Designing a minibinder for a Pyramimonas obovata phosphatase

Target phosphatase: MSFTTYVGDFLLEGEVQPAQVDAHLATGKYKSWLCLNSVADGETKCPKAQVEAAGIPFDSIPMGPPNWADKEGAEKILAKVAAMEKPAVIQCSTATRASAVLCAHLARKAKLDKDGALALASELGLKVGAGPPPAQAWVAMCLE

Starting binder: QLTEQTIARKMVVMLSQGEPITPEEFAARLAEAVEGLRELARRLGLDTPEVREMIRNAARFLAQ

A model of the two together, with the target as the first chain:
């Protein structure tokens, strides 16, 4: 079951089936795609070939164990999000990582502190407030 | 209370309504959000130079 939402000039997706990827590509709206799935997520479910066949730039930057959440990795992801041509897709498996990434990106852009970022996530329905880490801690680290 | 952060957060929420938007639509939506927040400030008796500057700053950051 996929999670689909969008925030500003981004589309957030969780796990996507090939038909769902085709539907997004058929809109002609999206200019770039970032996949955050790691080896633990089953990297073969990453839609790289399908997206690139449609002429859309695709990048894969794994986010998860053991690569969860040093600041250098976080900065690489956020630099990519800032540079992506929009409208853009950020996709992972349950949208939790995609939500954390987008939340941190928007919070930096809007000059929010940690508390403001969590309030923003709640107002947008982003999946960063559920349970203790890593998503919430990841966002906090990005706003230090 | 109206702070630069609460204003910026409100703008992001206003910009995130509906389907993904083109850069042109984003700019138009941002201008609408600025006007909407100025009108809200007037209705609440908060249309001060300080609040106007907060709105301008938030819009500038989001336009980048």
């Amino acid at each position: 079951m996929s999670f689909t939402t969008y925030v500003g000039d981004f589309l957030l997706e969780g796990e996507v089936q090939p038909a769902q990827v085709d539907a997004h590509l058929a809109t002609g709206k999206y200019k770039s795609w970032l996949c955050l799935n790691s080896v633990a997520d089953g990297e073969t479910k990453c839609p790289k070939a399908q997206v690139e066949a449609a002429g859309i730039p695709f990048d894969s930057i794994p986010m998860g164990p053991p690569n969860w959440a040093d600041k250098e990795g976080a900065e690489k992801i956020l630099a990519k999000v800032a540079a992506m041509e929009k409208p853009a897709v950020i996709q992972c498996s349950t949208a939790t990582r995609a939500s954390a990434v987008l939340c941190a990106h928007l919070a930096r852009k809007a000059k929010l502190d940690k508390d403001g970022a969590l309030a923003l996530a709640s107002e947008l329905g982003l999946k960063v407030g559920a349970g203790p880490p890593p998503a919430q801690a990841w966002v906090a680290m990005c706003l230090e | 209370q109206l702070t630069e952060q609460t204003i910026a957060r409100k703008m992001v929420v206003m910009l995130s309504q509906g389907e993904p938007i083109t850069p042109e639509e984003f700019a138009a939506r941002l201008a609408e959000a600025v006007e909407g927040l100025r009108e809200l400030a007037r209705r609440l008796g908060l249309d001060t130079p300080e609040v106007r500057e907060m709105i301008r700053n938030a819009a500038r950051f989001l336009a980048q």

All structures and binding effects here are computed predictions that only experiments could confirm.

1. Q: The binder's loop residue Glu19 rests against the target's Tyr6 and forms a salt bridge with its Lys29. What does proline in place of Glu19 do? A: Predicted affinity increases, and this candidate becomes the baseline. Proline only grazes those two residues, so contacts do not explain the gain; its ring may stiffen the loop.

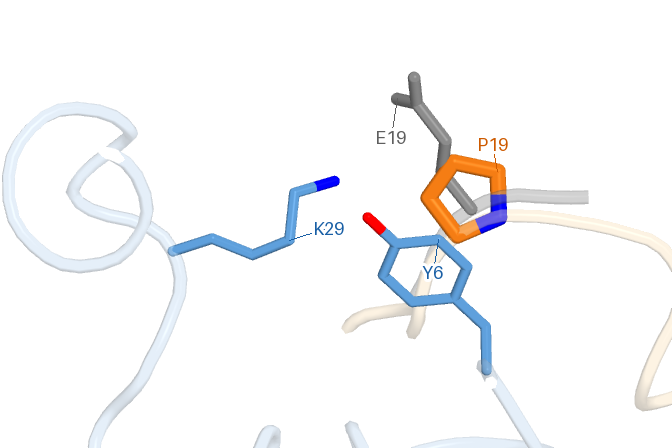
Proline (orange) in place of Glu19 (gray), with the target's Tyr6 and Lys29 (blue). Here and below, any dashes link polar atoms that lie close in one sampled model; the text counts only contacts that most of the models share.

2. Q: In the binder's first helix, Arg9 meets the target's Ala119, Leu120 and Glu123, while Ser16 touches the target's Val7 and hydrogen-bonds to its Gly8 backbone. What about tyrosine in place of Arg9 and aspartate in place of Ser16? A: Predicted affinity decreases sharply. No reliable bound arrangement emerges, and this candidate cannot separate the two edits.

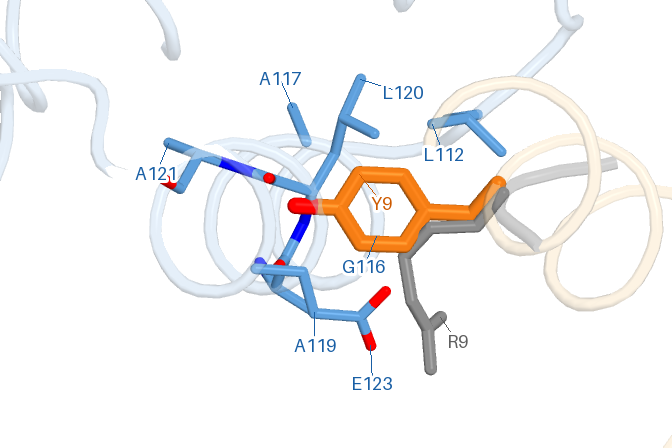
Tyrosine in place of Arg9, overlaid on the baseline pose near the target's Ala119, Leu120 and Glu123.

3. Q: The binder's Pro19 grazes the target's Tyr6 and Lys29, and its third-helix Phe61 leans on the target's Lys111. What follows from glutamate in place of Pro19 and arginine in place of Phe61? A: Predicted affinity decreases. Glu19 regains its salt bridge, while Arg61 hydrogen-bonds to the target's Ala110 backbone but sits beside the positive Lys111. Charge repulsion and the loss of proline could both contribute.

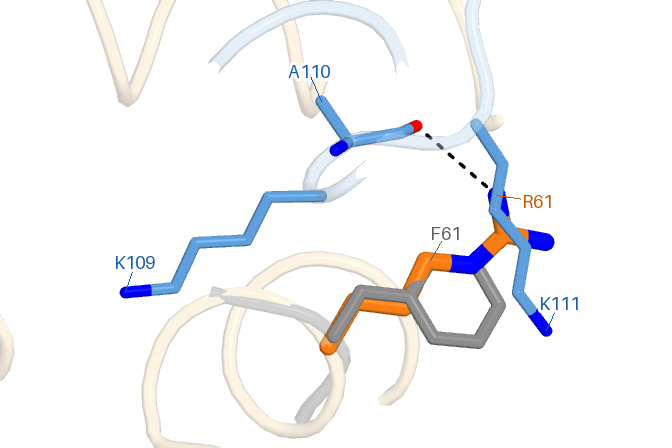
Arginine in place of Phe61, with the target's Lys109, Ala110 and Lys111.

4. Q: The binder's Arg9 lies against the target's Ala119 and Leu120 and forms a salt bridge with its Glu123. How does methionine in place of Arg9 fare? A: There is a large decrease in predicted affinity. Methionine keeps both nonpolar contacts but loses Glu123, suggesting that the charge pair matters.

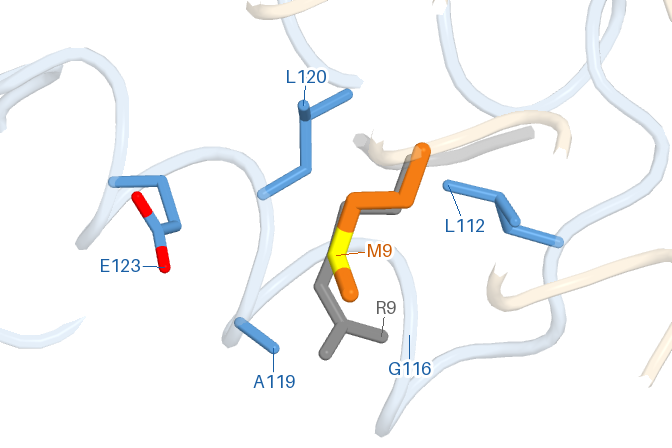
Methionine in place of Arg9, with the target's Ala119, Leu120 and Glu123.

5. Q: The binder's Phe61 rests on the target's Lys111. What does glutamine in place of Phe61 do? A: Predicted affinity decreases. Glutamine still touches Lys111, but a polar amide may cover the lysine's hydrocarbon stem less well than a ring.

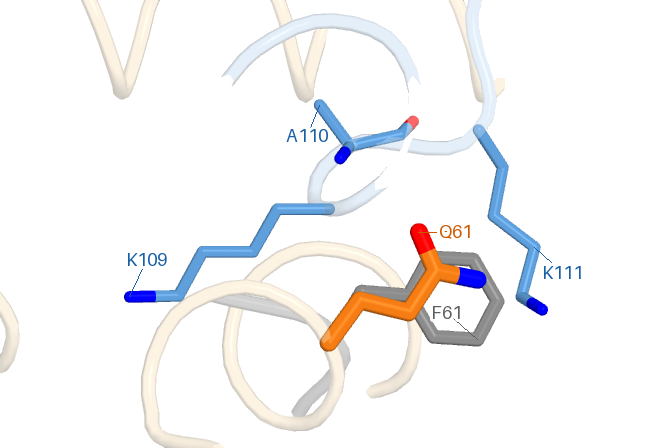
Glutamine in place of Phe61, beside the target's Lys111.

6. Q: The binder's Pro19 just reaches the target's Tyr6 and Lys29. What about asparagine in place of Pro19? A: The edit decreases predicted affinity. Asparagine skims the same residues and the target's Gly8. With contacts so similar, proline's advantage plausibly lies in restraining the backbone.

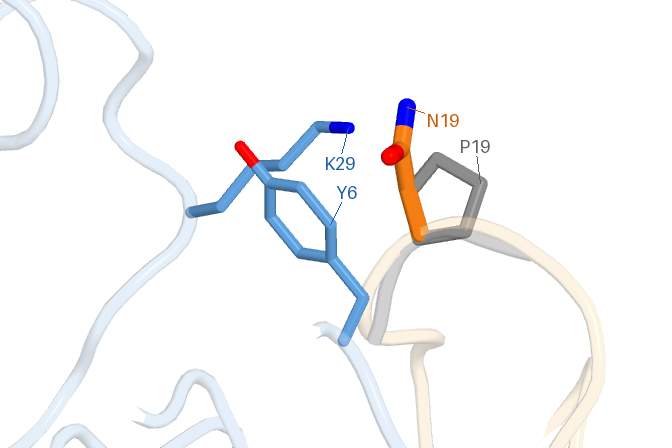
Asparagine in place of Pro19, with the target's Tyr6 and Lys29.

7. Q: The binder's Ser16 touches the target's Val7 and hydrogen-bonds to its Gly8 backbone. How does glutamine in place of Ser16 fare? A: Predicted affinity decreases steeply. Glutamine touches the target's Val7, Gly8 and Leu106, but the Gly8 bond now runs between backbones, and the binder's Gln5 shifts one hydrogen bond. Serine's short hydroxyl side chain probably fits here better.

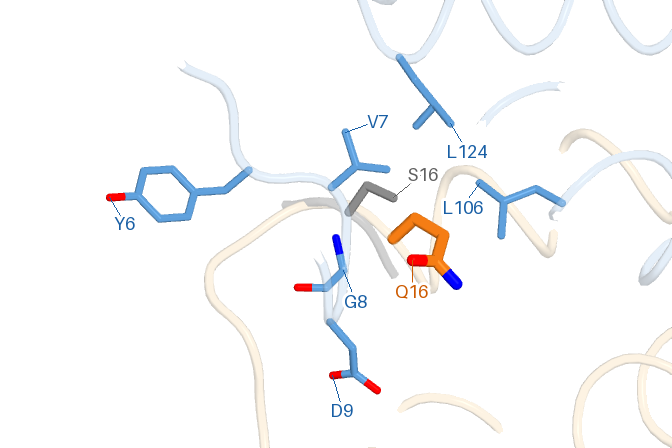
Glutamine in place of Ser16, with the target's Val7, Gly8 and Leu106.

8. Q: The binder's Arg9 pairs with the target's Glu123. What does tyrosine in place of Arg9 do alone? A: Predicted affinity decreases greatly, even without the second edit of candidate 2. The binder's placement is uncertain, but a rigid, neutral ring presumably cannot substitute for a flexible, positive side chain.

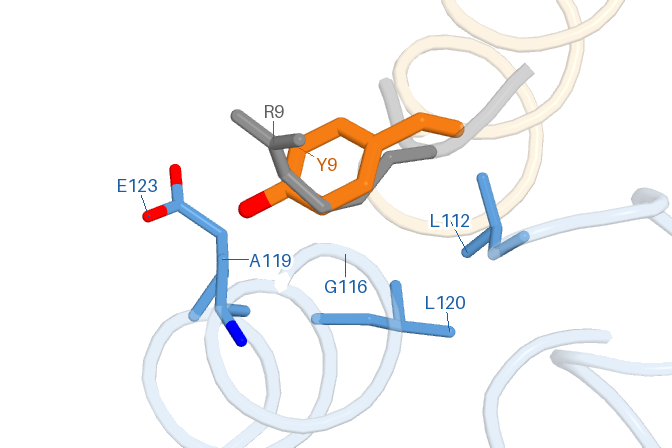
Tyrosine in place of Arg9, with the target's Leu112, Leu120 and Glu123.

9. Q: The binder's first-helix Val12 touches the target's Leu120, while the binder's second-helix Phe26 has no consistent target contact. What about alanine in place of Val12 and isoleucine in place of Phe26? A: A large decrease in predicted affinity follows, with no trustworthy model of the complex. Alanine may leave a gap, or isoleucine may disturb the binder's fold; neither edit is isolated.

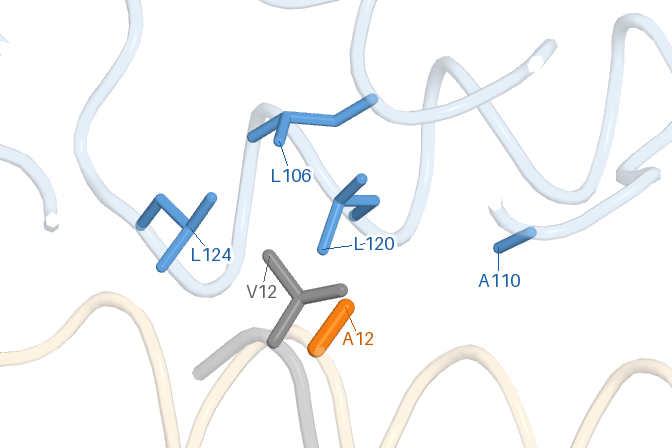
Alanine in place of Val12, with the target's Leu106, Leu120 and Leu124.

10. Q: In the binder's first helix, Ala8 meets the target's Ala110, and Ser16 the target's Val7 and Gly8. What happens with valine in place of Ala8 and glutamine in place of Ser16? A: Predicted affinity decreases sharply, and the binder cannot be placed reliably. Glutamine alone is already costly, so valine's effect is unknown.

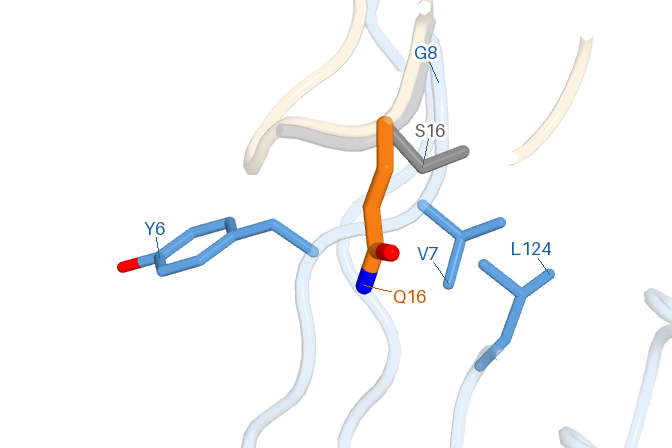
Glutamine in place of Ser16, overlaid on the baseline pose near the target's Val7 and Gly8.

11. Q: Early in the binder's first helix, Gln5 touches the target's Leu112 and hydrogen-bonds to both the backbone and side chain of its Asp113. How does tyrosine in place of Gln5 fare? A: The decrease in predicted affinity is large. The new contacts are uncertain, but tyrosine likely cannot reproduce the amide's two hydrogen bonds.

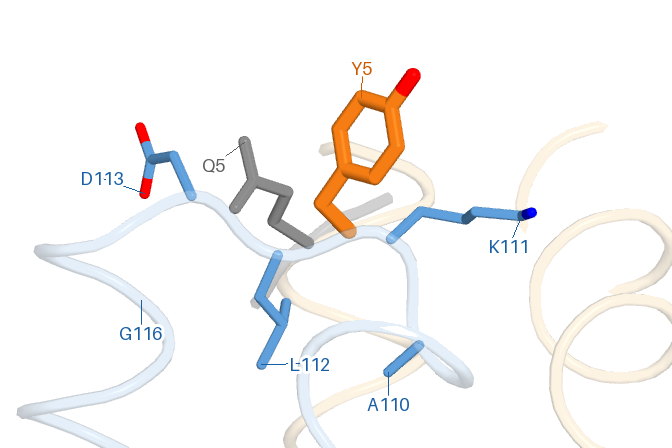
Tyrosine in place of Gln5, with the target's Leu112 and Asp113.

12. Q: The binder's loop residue Ile21 brushes the target's Asp9 and Pro87. What does leucine in place of Ile21 do? A: Predicted affinity increases greatly, and the edit joins Pro19 in the baseline. Leu21's backbone hydrogen-bonds to the target's Gly8 backbone, while the binder's Val12 and Thr22 gain contact with the target's Leu106 and Pro87, respectively. Branching farther from the backbone may let the loop settle closer.

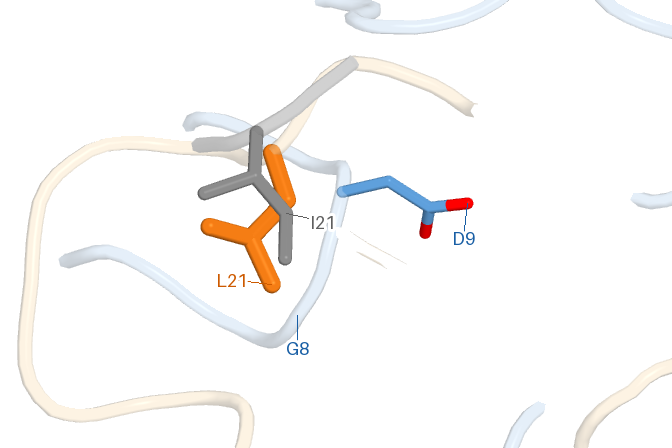
Leucine in place of Ile21, with the target's Gly8 and Asp9.

13. Q: Glu25, in the binder's second helix, scarcely reaches the target's Lys29. What about aspartate in place of Glu25? A: Predicted affinity decreases. Aspartate makes no lasting target contact, and the three contacts gained in candidate 12 vanish, although the binder's Pro19 settles against the target's Tyr6. The shorter acid may shift the neighboring loop.

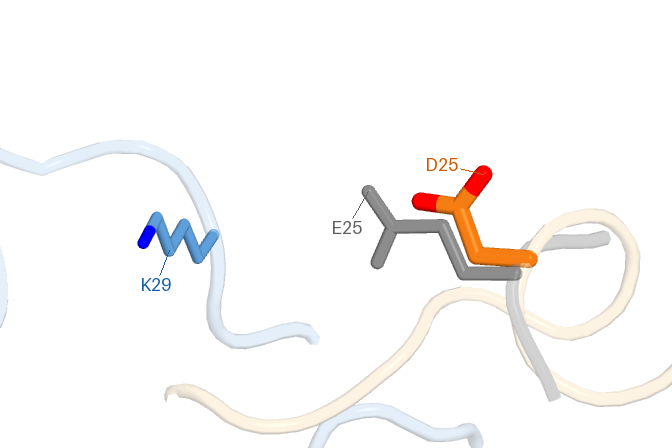
Aspartate in place of Glu25, with the target's Lys29.

14. Q: The binder's Arg9 still meets the target's Ala119, Leu120 and Glu123. With Leu21 in the baseline, how does tyrosine in place of Arg9 fare? A: Again predicted affinity decreases steeply, with no dependable binding geometry. The edited loop apparently cannot offset losing arginine.

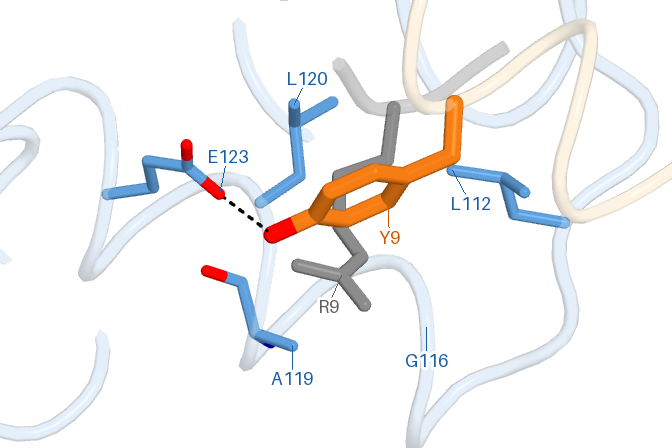
Tyrosine in place of Arg9, with the target's Ala119, Leu120 and Glu123.

15. Q: Pro23, at the start of the binder's second helix, grazes the target's Lys86. What does valine in place of Pro23 do? A: It greatly decreases predicted affinity. Valine also grazes Lys86, but contacts with the target's Leu106, Pro87 and Lys109 are lost elsewhere. Proline's role may be to shape the turn into the helix.

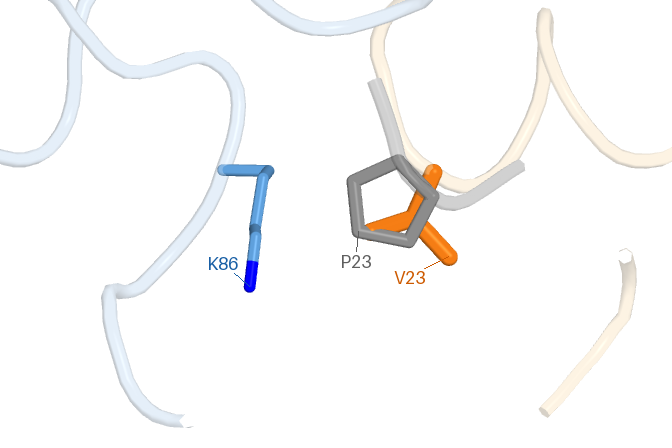
Valine in place of Pro23, beside the target's Lys86.

16. Q: The binder's Arg9 spans the target's Ala119 and Leu120 and pairs with its Glu123. What about lysine in place of Arg9? A: Predicted affinity decreases sharply. Lysine keeps the salt bridge and Leu120 but loses Ala119; elsewhere, a hydrogen bond to the target's Asp113 and a contact with its Leu124 disappear. Charge alone seems insufficient without arginine's reach and broad tip.

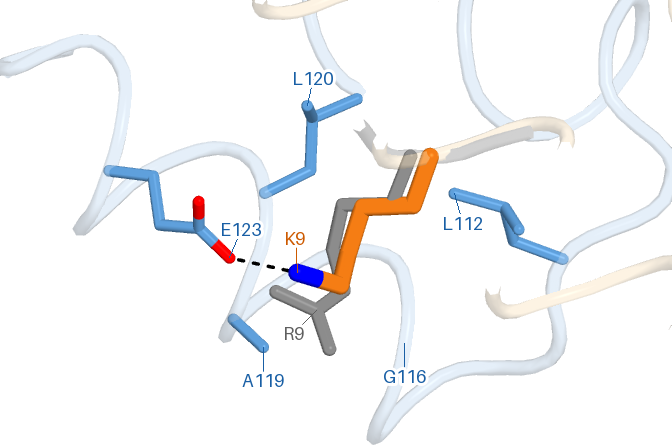
Lysine in place of Arg9, with the target's Ala119, Leu120 and Glu123.

17. Q: The binder's Phe61 lies against the target's Lys111. How does leucine in place of Phe61 fare? A: Predicted affinity is essentially unchanged, so the baseline keeps phenylalanine. Leucine touches the target's Ala110 as well as Lys111, perhaps balancing contacts lost elsewhere with its Leu106, Lys109 and Asp113.

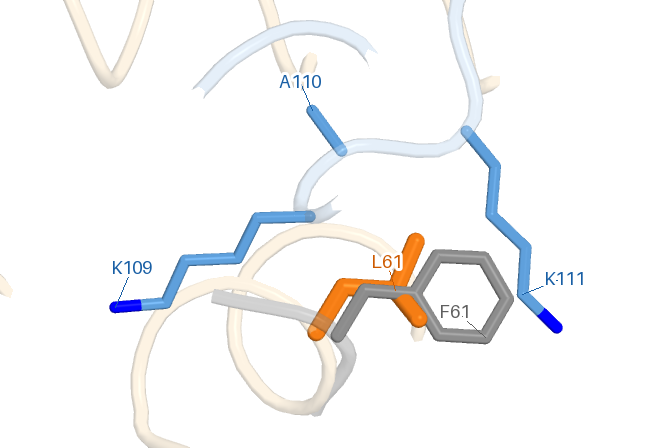
Leucine in place of Phe61, with the target's Ala110 and Lys111.

18. Q: The binder's Val12 touches the target's Leu106 and Leu120, and the binder's Phe61 meets the target's Lys111. What follows from isoleucine in place of Val12 and asparagine in place of Phe61? A: Predicted affinity increases, and both edits enter the baseline. Ile12 adds the target's Leu124, which the binder's Val13 stops touching, and Asn61 retains Lys111. Fuller coverage of the leucine patch is a plausible reason, but neither edit is tested alone.

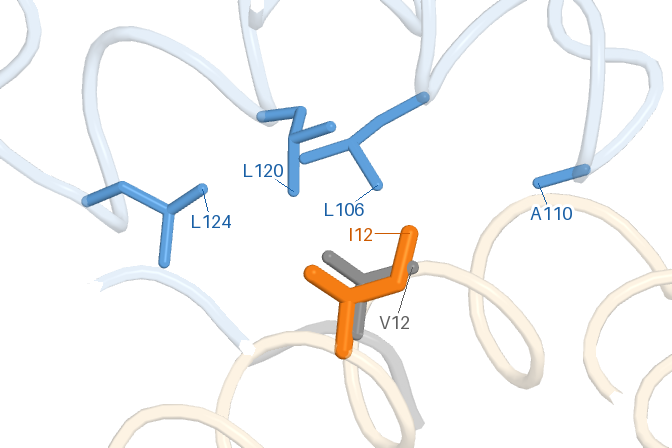
Isoleucine in place of Val12, with the target's Leu106, Leu120 and Leu124.

Candidate 18 is the best design overall, carrying Ile12, Pro19, Leu21 and Asn61, with a confidently modelled interface and predicted affinity far above the start.

Final binder: QLTEQTIARKMIVMLSQGPPLTPEEFAARLAEAVEGLRELARRLGLDTPEVREMIRNAARNLAQ

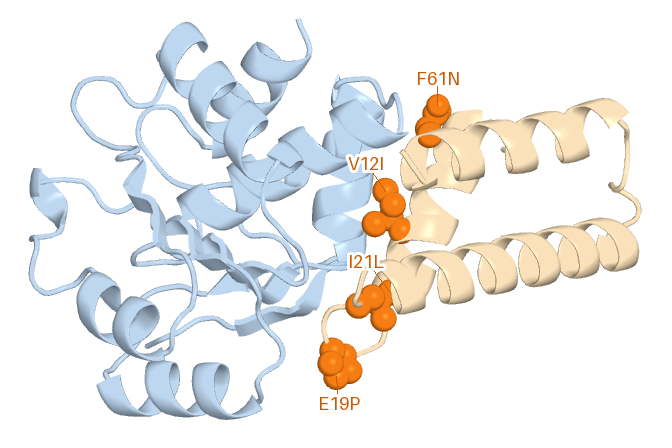
The final complex, with the target pale blue, the binder pale orange and side chains that differ from the start as orange spheres.

The predictions favor a binder whose first helix offers glutamine at 5 to the target's Asp113, arginine at 9 to its Ala119, Leu120 and Glu123, a branched hydrophobic residue at 12 to its leucine patch, and a small serine at 16 to its Gly8 backbone. They also favor the binder's Pro19, Leu21, Pro23 and Glu25, probably for shaping the loop that presents Pro20 to the target's Tyr6 and Tyr30. Binder position 61, beside the target's Lys111, is more tolerant, though glutamine there is unfavorable and arginine is suspect. The predictions argue most strongly against tyrosine at 5, tyrosine, methionine or even lysine at 9, glutamine at 16 and valine at 23.